Substitutions in a minibinder against ApaG

The surface we are looking at belongs to ApaG, a Co2+/Mg2+ efflux protein from Bdellovibrionota. It is made of strands and neighbouring loops, with hydrophobic side chains lying among arginines and glutamines. An 84-residue helical minibinder covers it, mainly with its third helix.

Here is the target: MTYPFVSISNNFKIEIKTDFDFDQSNPLQYQYLFRYTILITNTGDVPAQLVSRKWNIKDGKGVVRYVEGPGVIGQTPYFEPGKSFEYQSFCPLPTMEGEMWGYFNMVDDRGQTFKIDTPVFRFQVPKEFIDIY

And here is the starting binder: SRRLREIEAFIAGAHDFISKYIHDPDVPRAKFEDLLAKTKAQIRRARALLDATPNDDVTEEANRLFFAFMQLGDIQHHLQKRLA

Backbone model:
Amino acid sequence: MTYPFVSISNNFKIEIKTDFDFDQSNPLQYQYLFRYTILITNTGDVPAQLVSRKWNIKDGKGVVRYVEGPGVIGQTPYFEPGKSFEYQSFCPLPTMEGEMWGYFNMVDDRGQTFKIDTPVFRFQVPKEFIDIY
Amino acid sequence: SRRLREIEAFIAGAHDFISKYIHDPDVPRAKFEDLLAKTKAQIRRARALLDATPNDDVTEEANRLFFAFMQLGDIQHHLQKRLA
């Protein structure tokens, strides 16, 4: 399975995969960098535009932070039925595991707003890196 | 803080440049290479600020800094794909 974290929300499918960035991490300083890739597909028949994103980010010690901002990569993609948009981002954590969840704010051609919820997606340092000393 | 606002201003400018020029064949490859180098420098700057911030600091400013670092990563990845 290429994208293990999946949600369907308001006729949008959100598929997410996560990776550990070993080269940009510094475990001795508790600096773990994770990547995530999100594929968003309009599986319905109503066009809509992505206008903002909101995230909850929880580290392995239970500390939760909230972030929000307009668009993705400075873009507000417009989704005709059947269209997809993919992007990748980074999540720095002070722990070897964590999780993220949230939603995108959407607007249709009539100006009606709605949310599309992501799944909860998880970060974890692979076992082979945990045993390195 | 002033350093966070400077990073956020860079992000806004990079987003604007990408939105206008990422598909423009007349823009030299060197312009994208220059922006990528500057983006990497801003990543190092933002990382240093994050490292100086307590991990349990979830104030609005700390969360803005966290998000700014994420946005710089987005920009770096997008530019690397364009230049690949």

The structures are all models, and every effect on binding comes from a calculation rather than an experiment. Each trial is compared with the parent sequence, the best design so far. Substitutions are always in the binder, and the residues they contact are the target's.

We begin with p.Asp56Glu + p.Met70Phe. Asp56, in the loop before helix 3, grazes target Val63, while Met70, in that helix, rests on target Tyr36 and Ile57. The variant is predicted to bind far worse. Glu56 finds no steady partner, Phe70 meets target Arg53, Trp55, Val67 and Met100, and the binder shifts. The rigid ring may not fit where flexible methionine does.

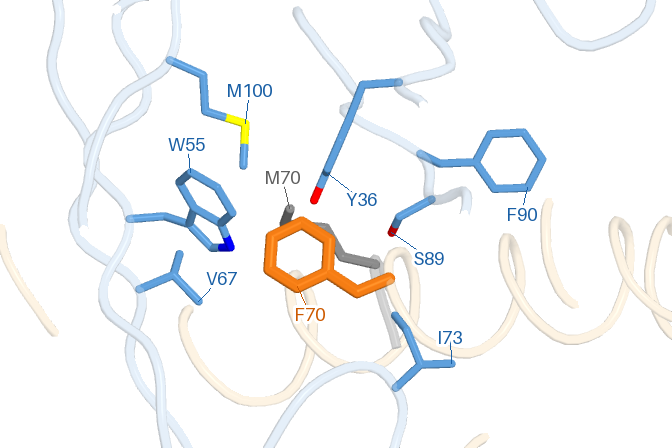
Here p.Met70Phe appears with the old side chain gray, the new one orange, and target residues including Tyr36, Trp55 and Val67 blue. Throughout, dashed lines are the polar contacts of just the one model drawn; some don't hold up in repeat predictions, and the text doesn't count them.

Next comes p.Asp57Ser + p.Ala62Asn. Loop residue Asp57 makes a backbone hydrogen bond to target Arg65, which Ala62 in helix 3 only brushes. This pair is predicted to bind worse. Asn62 gains a hydrogen bond to Arg65, but Ser57 lets go, so perhaps the new bond cannot replace the loop's hold.

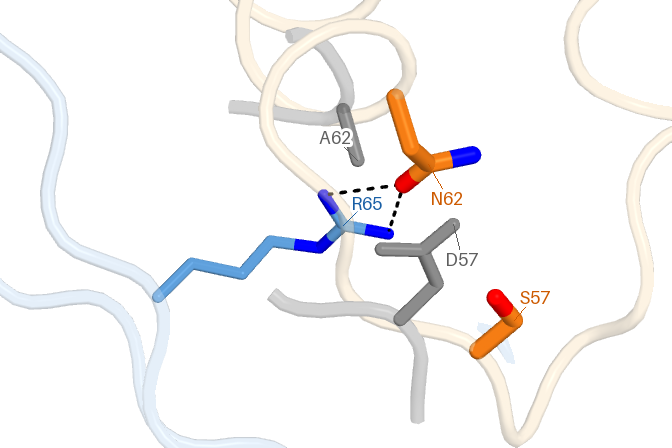
The substitutions p.Asp57Ser + p.Ala62Asn are shown beside target Arg65.

In p.Asn63Gln + p.His77Glu, both sites are on helix 3. Asn63 hydrogen-bonds to target Arg65 and the Tyr66 backbone, and His77 to target Gln88. Predicted binding is far worse. The variant cannot be placed reliably, so its contacts offer no explanation.

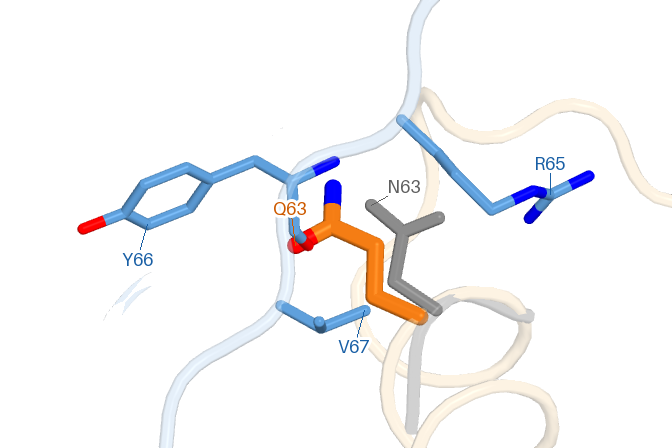
Laid onto the parent's pose, p.Asn63Gln appears with target Arg65, Tyr66 and Val67.

Now take p.Asp51Arg + p.His77Asp. Asp51, in helix 2, hydrogen-bonds to target Gln31, and His77 lies against target Gln88. The result is predicted to bind worse. Arg51 turns to target Gln29, and Asp77 forms a salt bridge with target Arg35. These new partners apparently do not make up for the old ones.

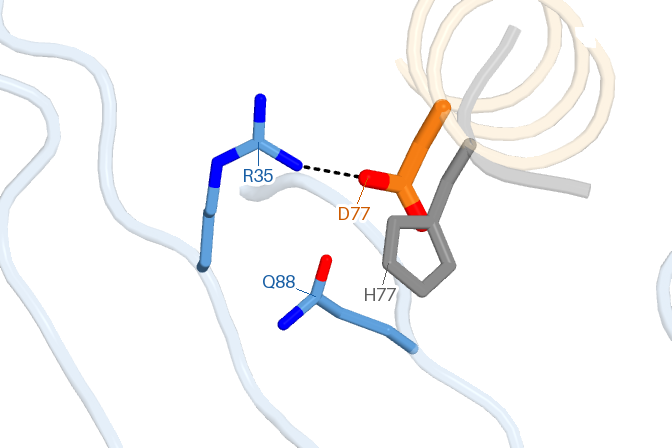
We see p.His77Asp with target Arg35 and Gln88.

The next trial is p.Asp51Glu + p.Asn63Asp + p.Phe67Ile + p.Asp74Val. Asp51 and Asn63 bond to target Gln31 and Arg65, respectively. Along helix 3, Phe67 covers target Arg53, Val67, Glu68 and Gly69, while Asp74 pairs with target Arg53 and hydrogen-bonds to Ser89. This design is predicted to bind far worse. No trustworthy pose emerges, and we cannot single out a cause.

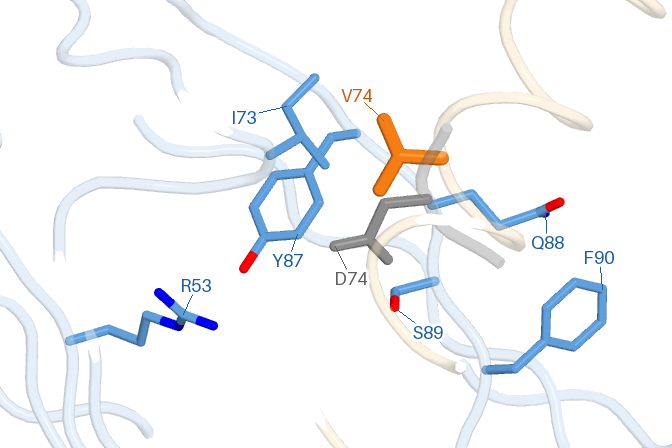
Target Arg53, Ile73 and Ser89 are among the residues around p.Asp74Val.

Consider p.Asn55Asp + p.Asp57Ile + p.Phe69Val + p.Asp74Gly. Loop residues Asn55 and Asp57 make backbone hydrogen bonds to target Arg65. In helix 3, Phe69 sits on target Leu33 and Pro92, and Asp74 pairs with target Arg53. The combination is predicted to bind far worse, again without a dependable pose. Glycine might loosen the helix, but that is a guess.

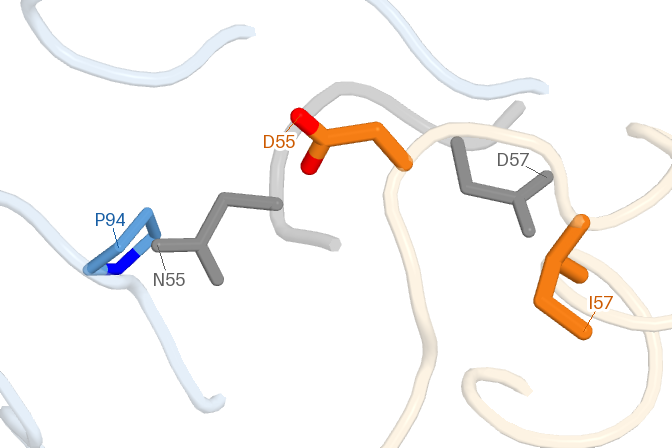
Overlaid on the parent's pose, p.Asn55Asp + p.Asp57Ile is drawn with target Pro94.

With p.Asp57Ala + p.Val58Ala + p.Asp74Asn + p.His77Phe, we change loop residues that touch target Arg65, along with the partners of target Arg53 and Gln88. It is predicted to bind worse. Phe77 lies against target Tyr87 and Gln88, but Ala57 loses its hold and neutral Asn74 cannot form the salt bridge. The polar losses plausibly outweigh the added packing.

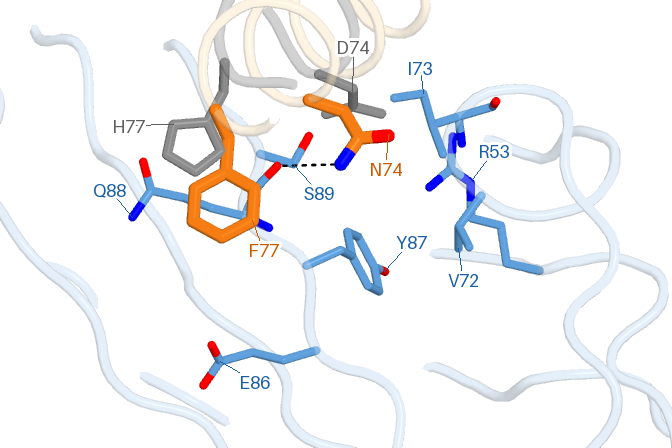
This view shows p.Asp74Asn + p.His77Phe with target Arg53, Ile73, Tyr87 and Gln88.

We move to p.Asn55Leu + p.Phe67Met. Asn55 touches target Arg65 and Pro94, and Phe67 spans target Arg53 and Val67 through Gly69. The prediction is for far worse binding. Leu55 keeps its partners, whereas Met67 no longer reaches target Glu68 or Gly69. That suggests a broad, flat ring suits this strand, although the pair is not separated.

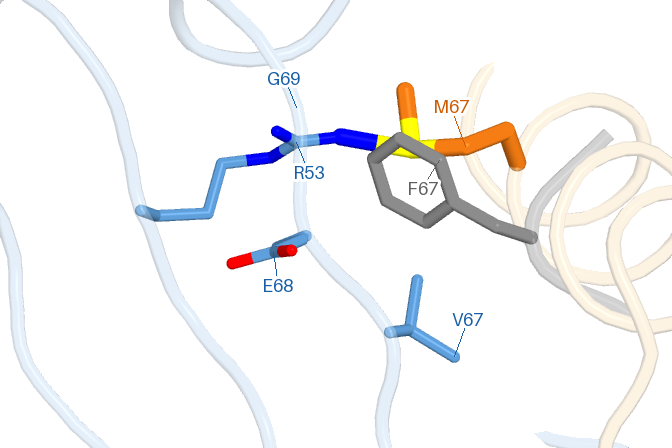
Target Arg53, Val67, Glu68 and Gly69 surround p.Phe67Met.

In p.Arg47Lys + p.Ala62Val, both old residues make only glancing contact: Arg47, in helix 2, with target Gln24 and Gln31, and Ala62 with target Arg65. The variant is predicted to bind far worse. Yet Lys47 gains hydrogen bonds to those glutamines, and Val62 stays marginal. The contacts do not explain this result.

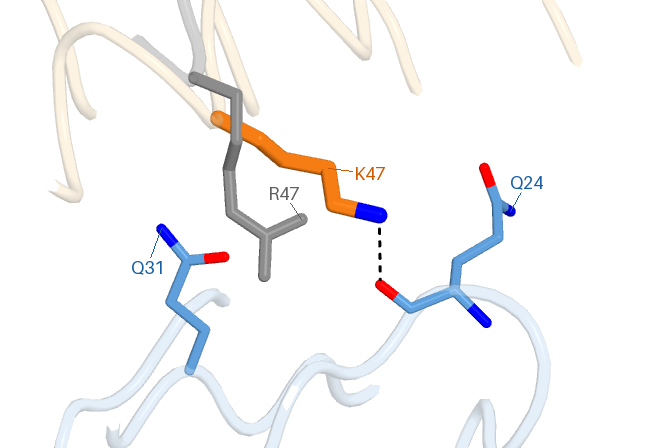
Here p.Arg47Lys is drawn with target Gln24 and Gln31.

Then comes p.Asn55Asp + p.Gln76Arg. Asn55 holds target Arg65 and Pro94, while Gln76, in helix 3, skims target Gln24 and Phe90. This design is predicted to bind better and becomes the parent sequence. Asp55 keeps its contacts and Arg76 hydrogen-bonds to Gln24, though binder Asp74 loses its salt bridge. Either the new bond or a negative charge near Arg65 could be helping.

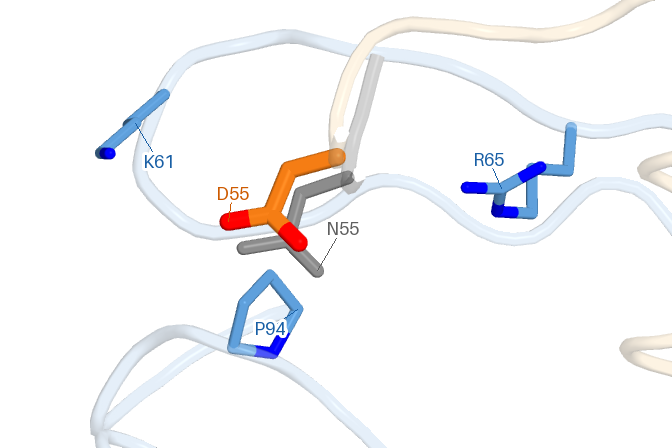
We see p.Asn55Asp with target Lys61, Arg65 and Pro94.

On that parent we have p.Met70Thr + p.Arg76Tyr. Met70 nestles among target Tyr36, Ile57, Phe90 and Pro92, and Arg76 bonds to target Gln24. The pair is predicted to bind far worse. Thr70 makes just a backbone hydrogen bond to target Ser89, and Tyr76 has no lasting contact. Threonine is probably too short and polar for this hydrophobic patch.

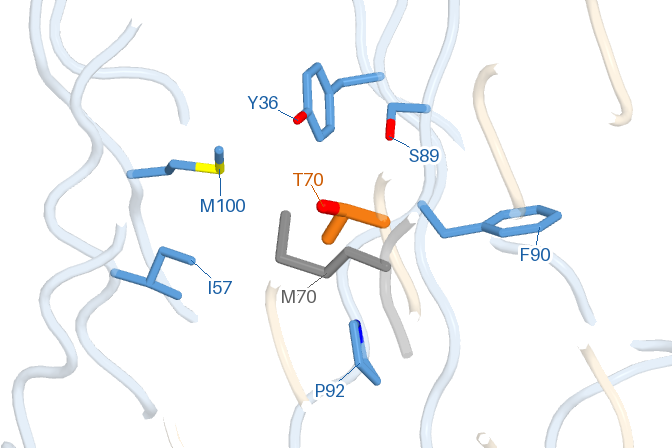
Around p.Met70Thr lie target Tyr36, Ile57, Ser89, Phe90 and Pro92.

Next is p.Val58Thr + p.Asp74Glu. Val58 leans on target Arg65, and Asp74 now contacts target Ile73 and Ser89. Predicted binding is better, so both substitutions enter the parent sequence. Thr58 hardly touches the target, while Glu74 restores the salt bridge to Arg53 and keeps Ser89. Glutamate's extra reach is a likely reason, though it is not tested alone.

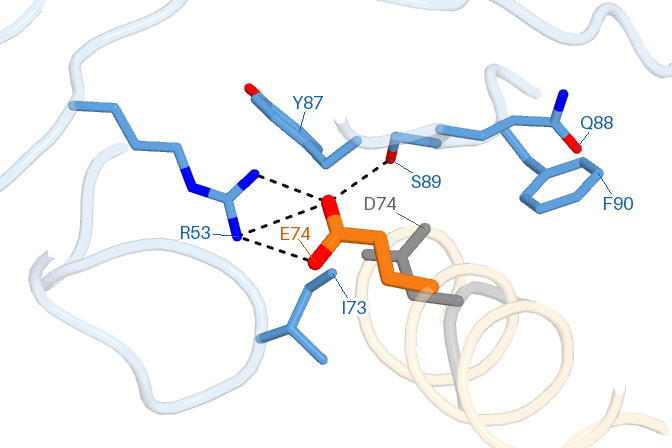
This view shows p.Asp74Glu with target Arg53, Ile73 and Ser89.

Now look at p.Asn63Ala + p.Arg76Phe. Asn63 hydrogen-bonds to target Arg65, while Arg76, in this parent, only brushes target Gln24 and Phe90. The variant is predicted to bind far worse. Neither new side chain makes much contact, and alanine's inability to keep the Arg65 bond may be the main cost.

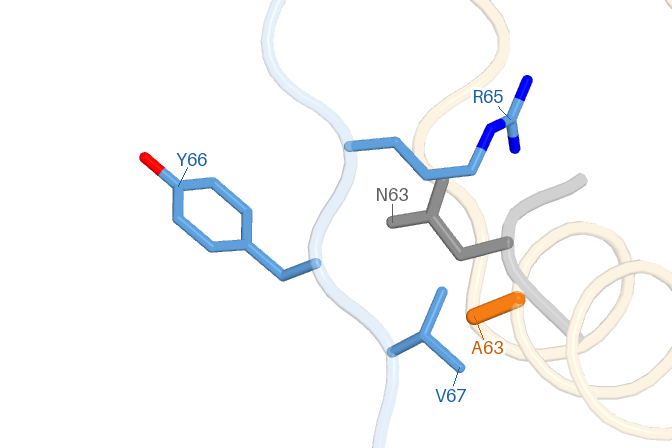
Target Arg65, Tyr66 and Val67 are drawn beside p.Asn63Ala.

The trial p.Asp51Ser + p.Phe67Leu changes the partner of target Gln31 and the ring over target Arg53 and Val67 through Gly69. It is predicted to bind worse. Ser51 keeps the hydrogen bond, but Leu67 misses Arg53. Again, a non-aromatic replacement seems to cover too little.

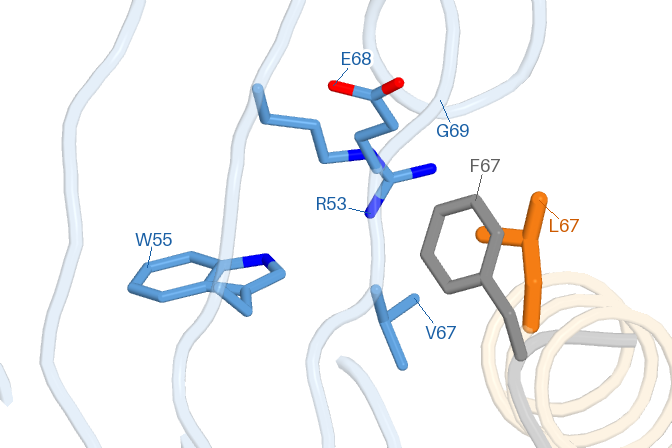
Here p.Phe67Leu appears with target Arg53, Val67, Glu68 and Gly69.

We turn to p.His15Gln + p.Arg47His + p.Phe66Tyr + p.Glu74Gln. His15, in helix 1, rests on target Ile73 and Gly74, and Arg47 on target Gln31. In helix 3, Phe66 touches target Ile57, Arg65, Cys91 and Pro92, and Glu74 pairs with target Arg53. This set is predicted to bind far worse. His47 and Tyr66 add hydrogen bonds, but Gln15 nearly loses contact and Gln74 reduces the salt bridge to a hydrogen bond. Lost charge and packing may both contribute.

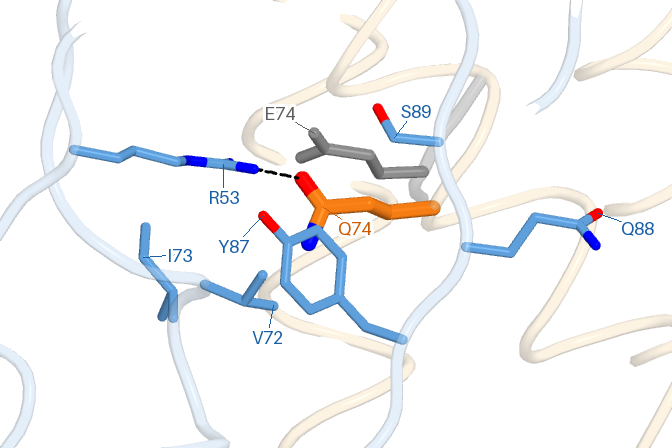
We see p.Glu74Gln with target Arg53, Tyr87 and Ser89.

Now take p.Ala62Gly + p.Phe66Val + p.Gly73Leu + p.His78Val, all in helix 3. Ala62 grazes target Arg65 and Gly73 grazes target Phe90, while Phe66 lies on target Ile57, Arg65, Cys91 and Pro92, and His78 on target Ile73. The design is predicted to bind better, and all four are kept. Gly62 and Val78 keep the same neighbours and Val66 retains only Arg65, but binder Leu73 settles against target Leu33 and Phe90. Filling that hydrophobic space may outweigh the lost ring, though no trial isolates it.

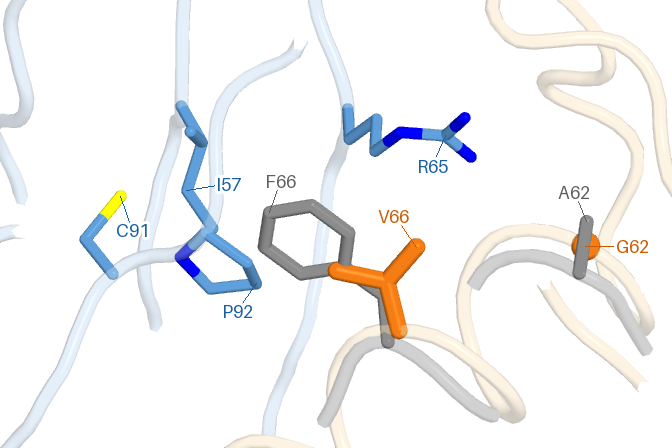
Target Ile57, Arg65, Cys91 and Pro92 accompany p.Ala62Gly + p.Phe66Val.

That design is the best overall, and it is predicted to bind far better than the start, with a confidently modelled interface. It carries p.Asn55Asp + p.Val58Thr + p.Ala62Gly + p.Phe66Val + p.Gly73Leu + p.Asp74Glu + p.Gln76Arg + p.His78Val.

Its sequence is: SRRLREIEAFIAGAHDFISKYIHDPDVPRAKFEDLLAKTKAQIRRARALLDATPDDDTTEEGNRLVFAFMQLLEIRHVLQKRLA

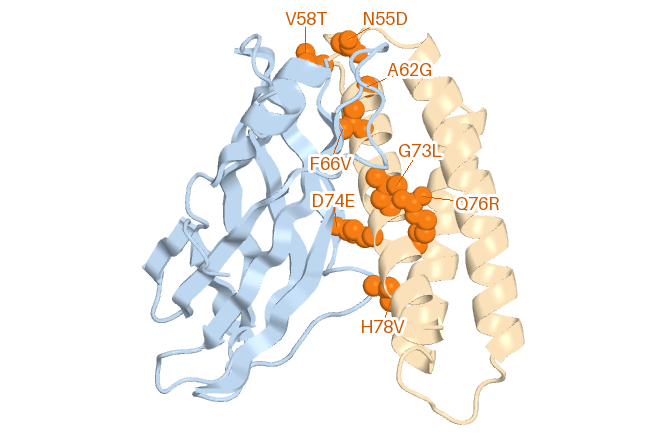
The whole final complex shows the target in pale blue, the binder in pale orange, and side chains changed from the start as orange spheres.

So what does this target want? Because substitutions always come in groups, each lesson is an inference. The predictions favor a hydrophobic face on binder helix 3: phenylalanine at 67 over target Arg53 and Val67, flexible methionine at 70 against target Ile57, Phe90 and Pro92, and leucine at 73 on target Leu33 and Phe90. Binder positions 66 and 78 can make do with valine in that setting.

Around this face, they favor polar partners: binder Asn63 and the loop carrying Asp55 and Asp57 for target Arg65, Glu74 for target Arg53 and Ser89, His77 for target Gln88, and possibly Arg76 for target Gln24. They disfavor designs that remove the ring at binder position 67, put phenylalanine or threonine at 70, replace Asp57 or Asn63, neutralize 74, or place an acid at 77.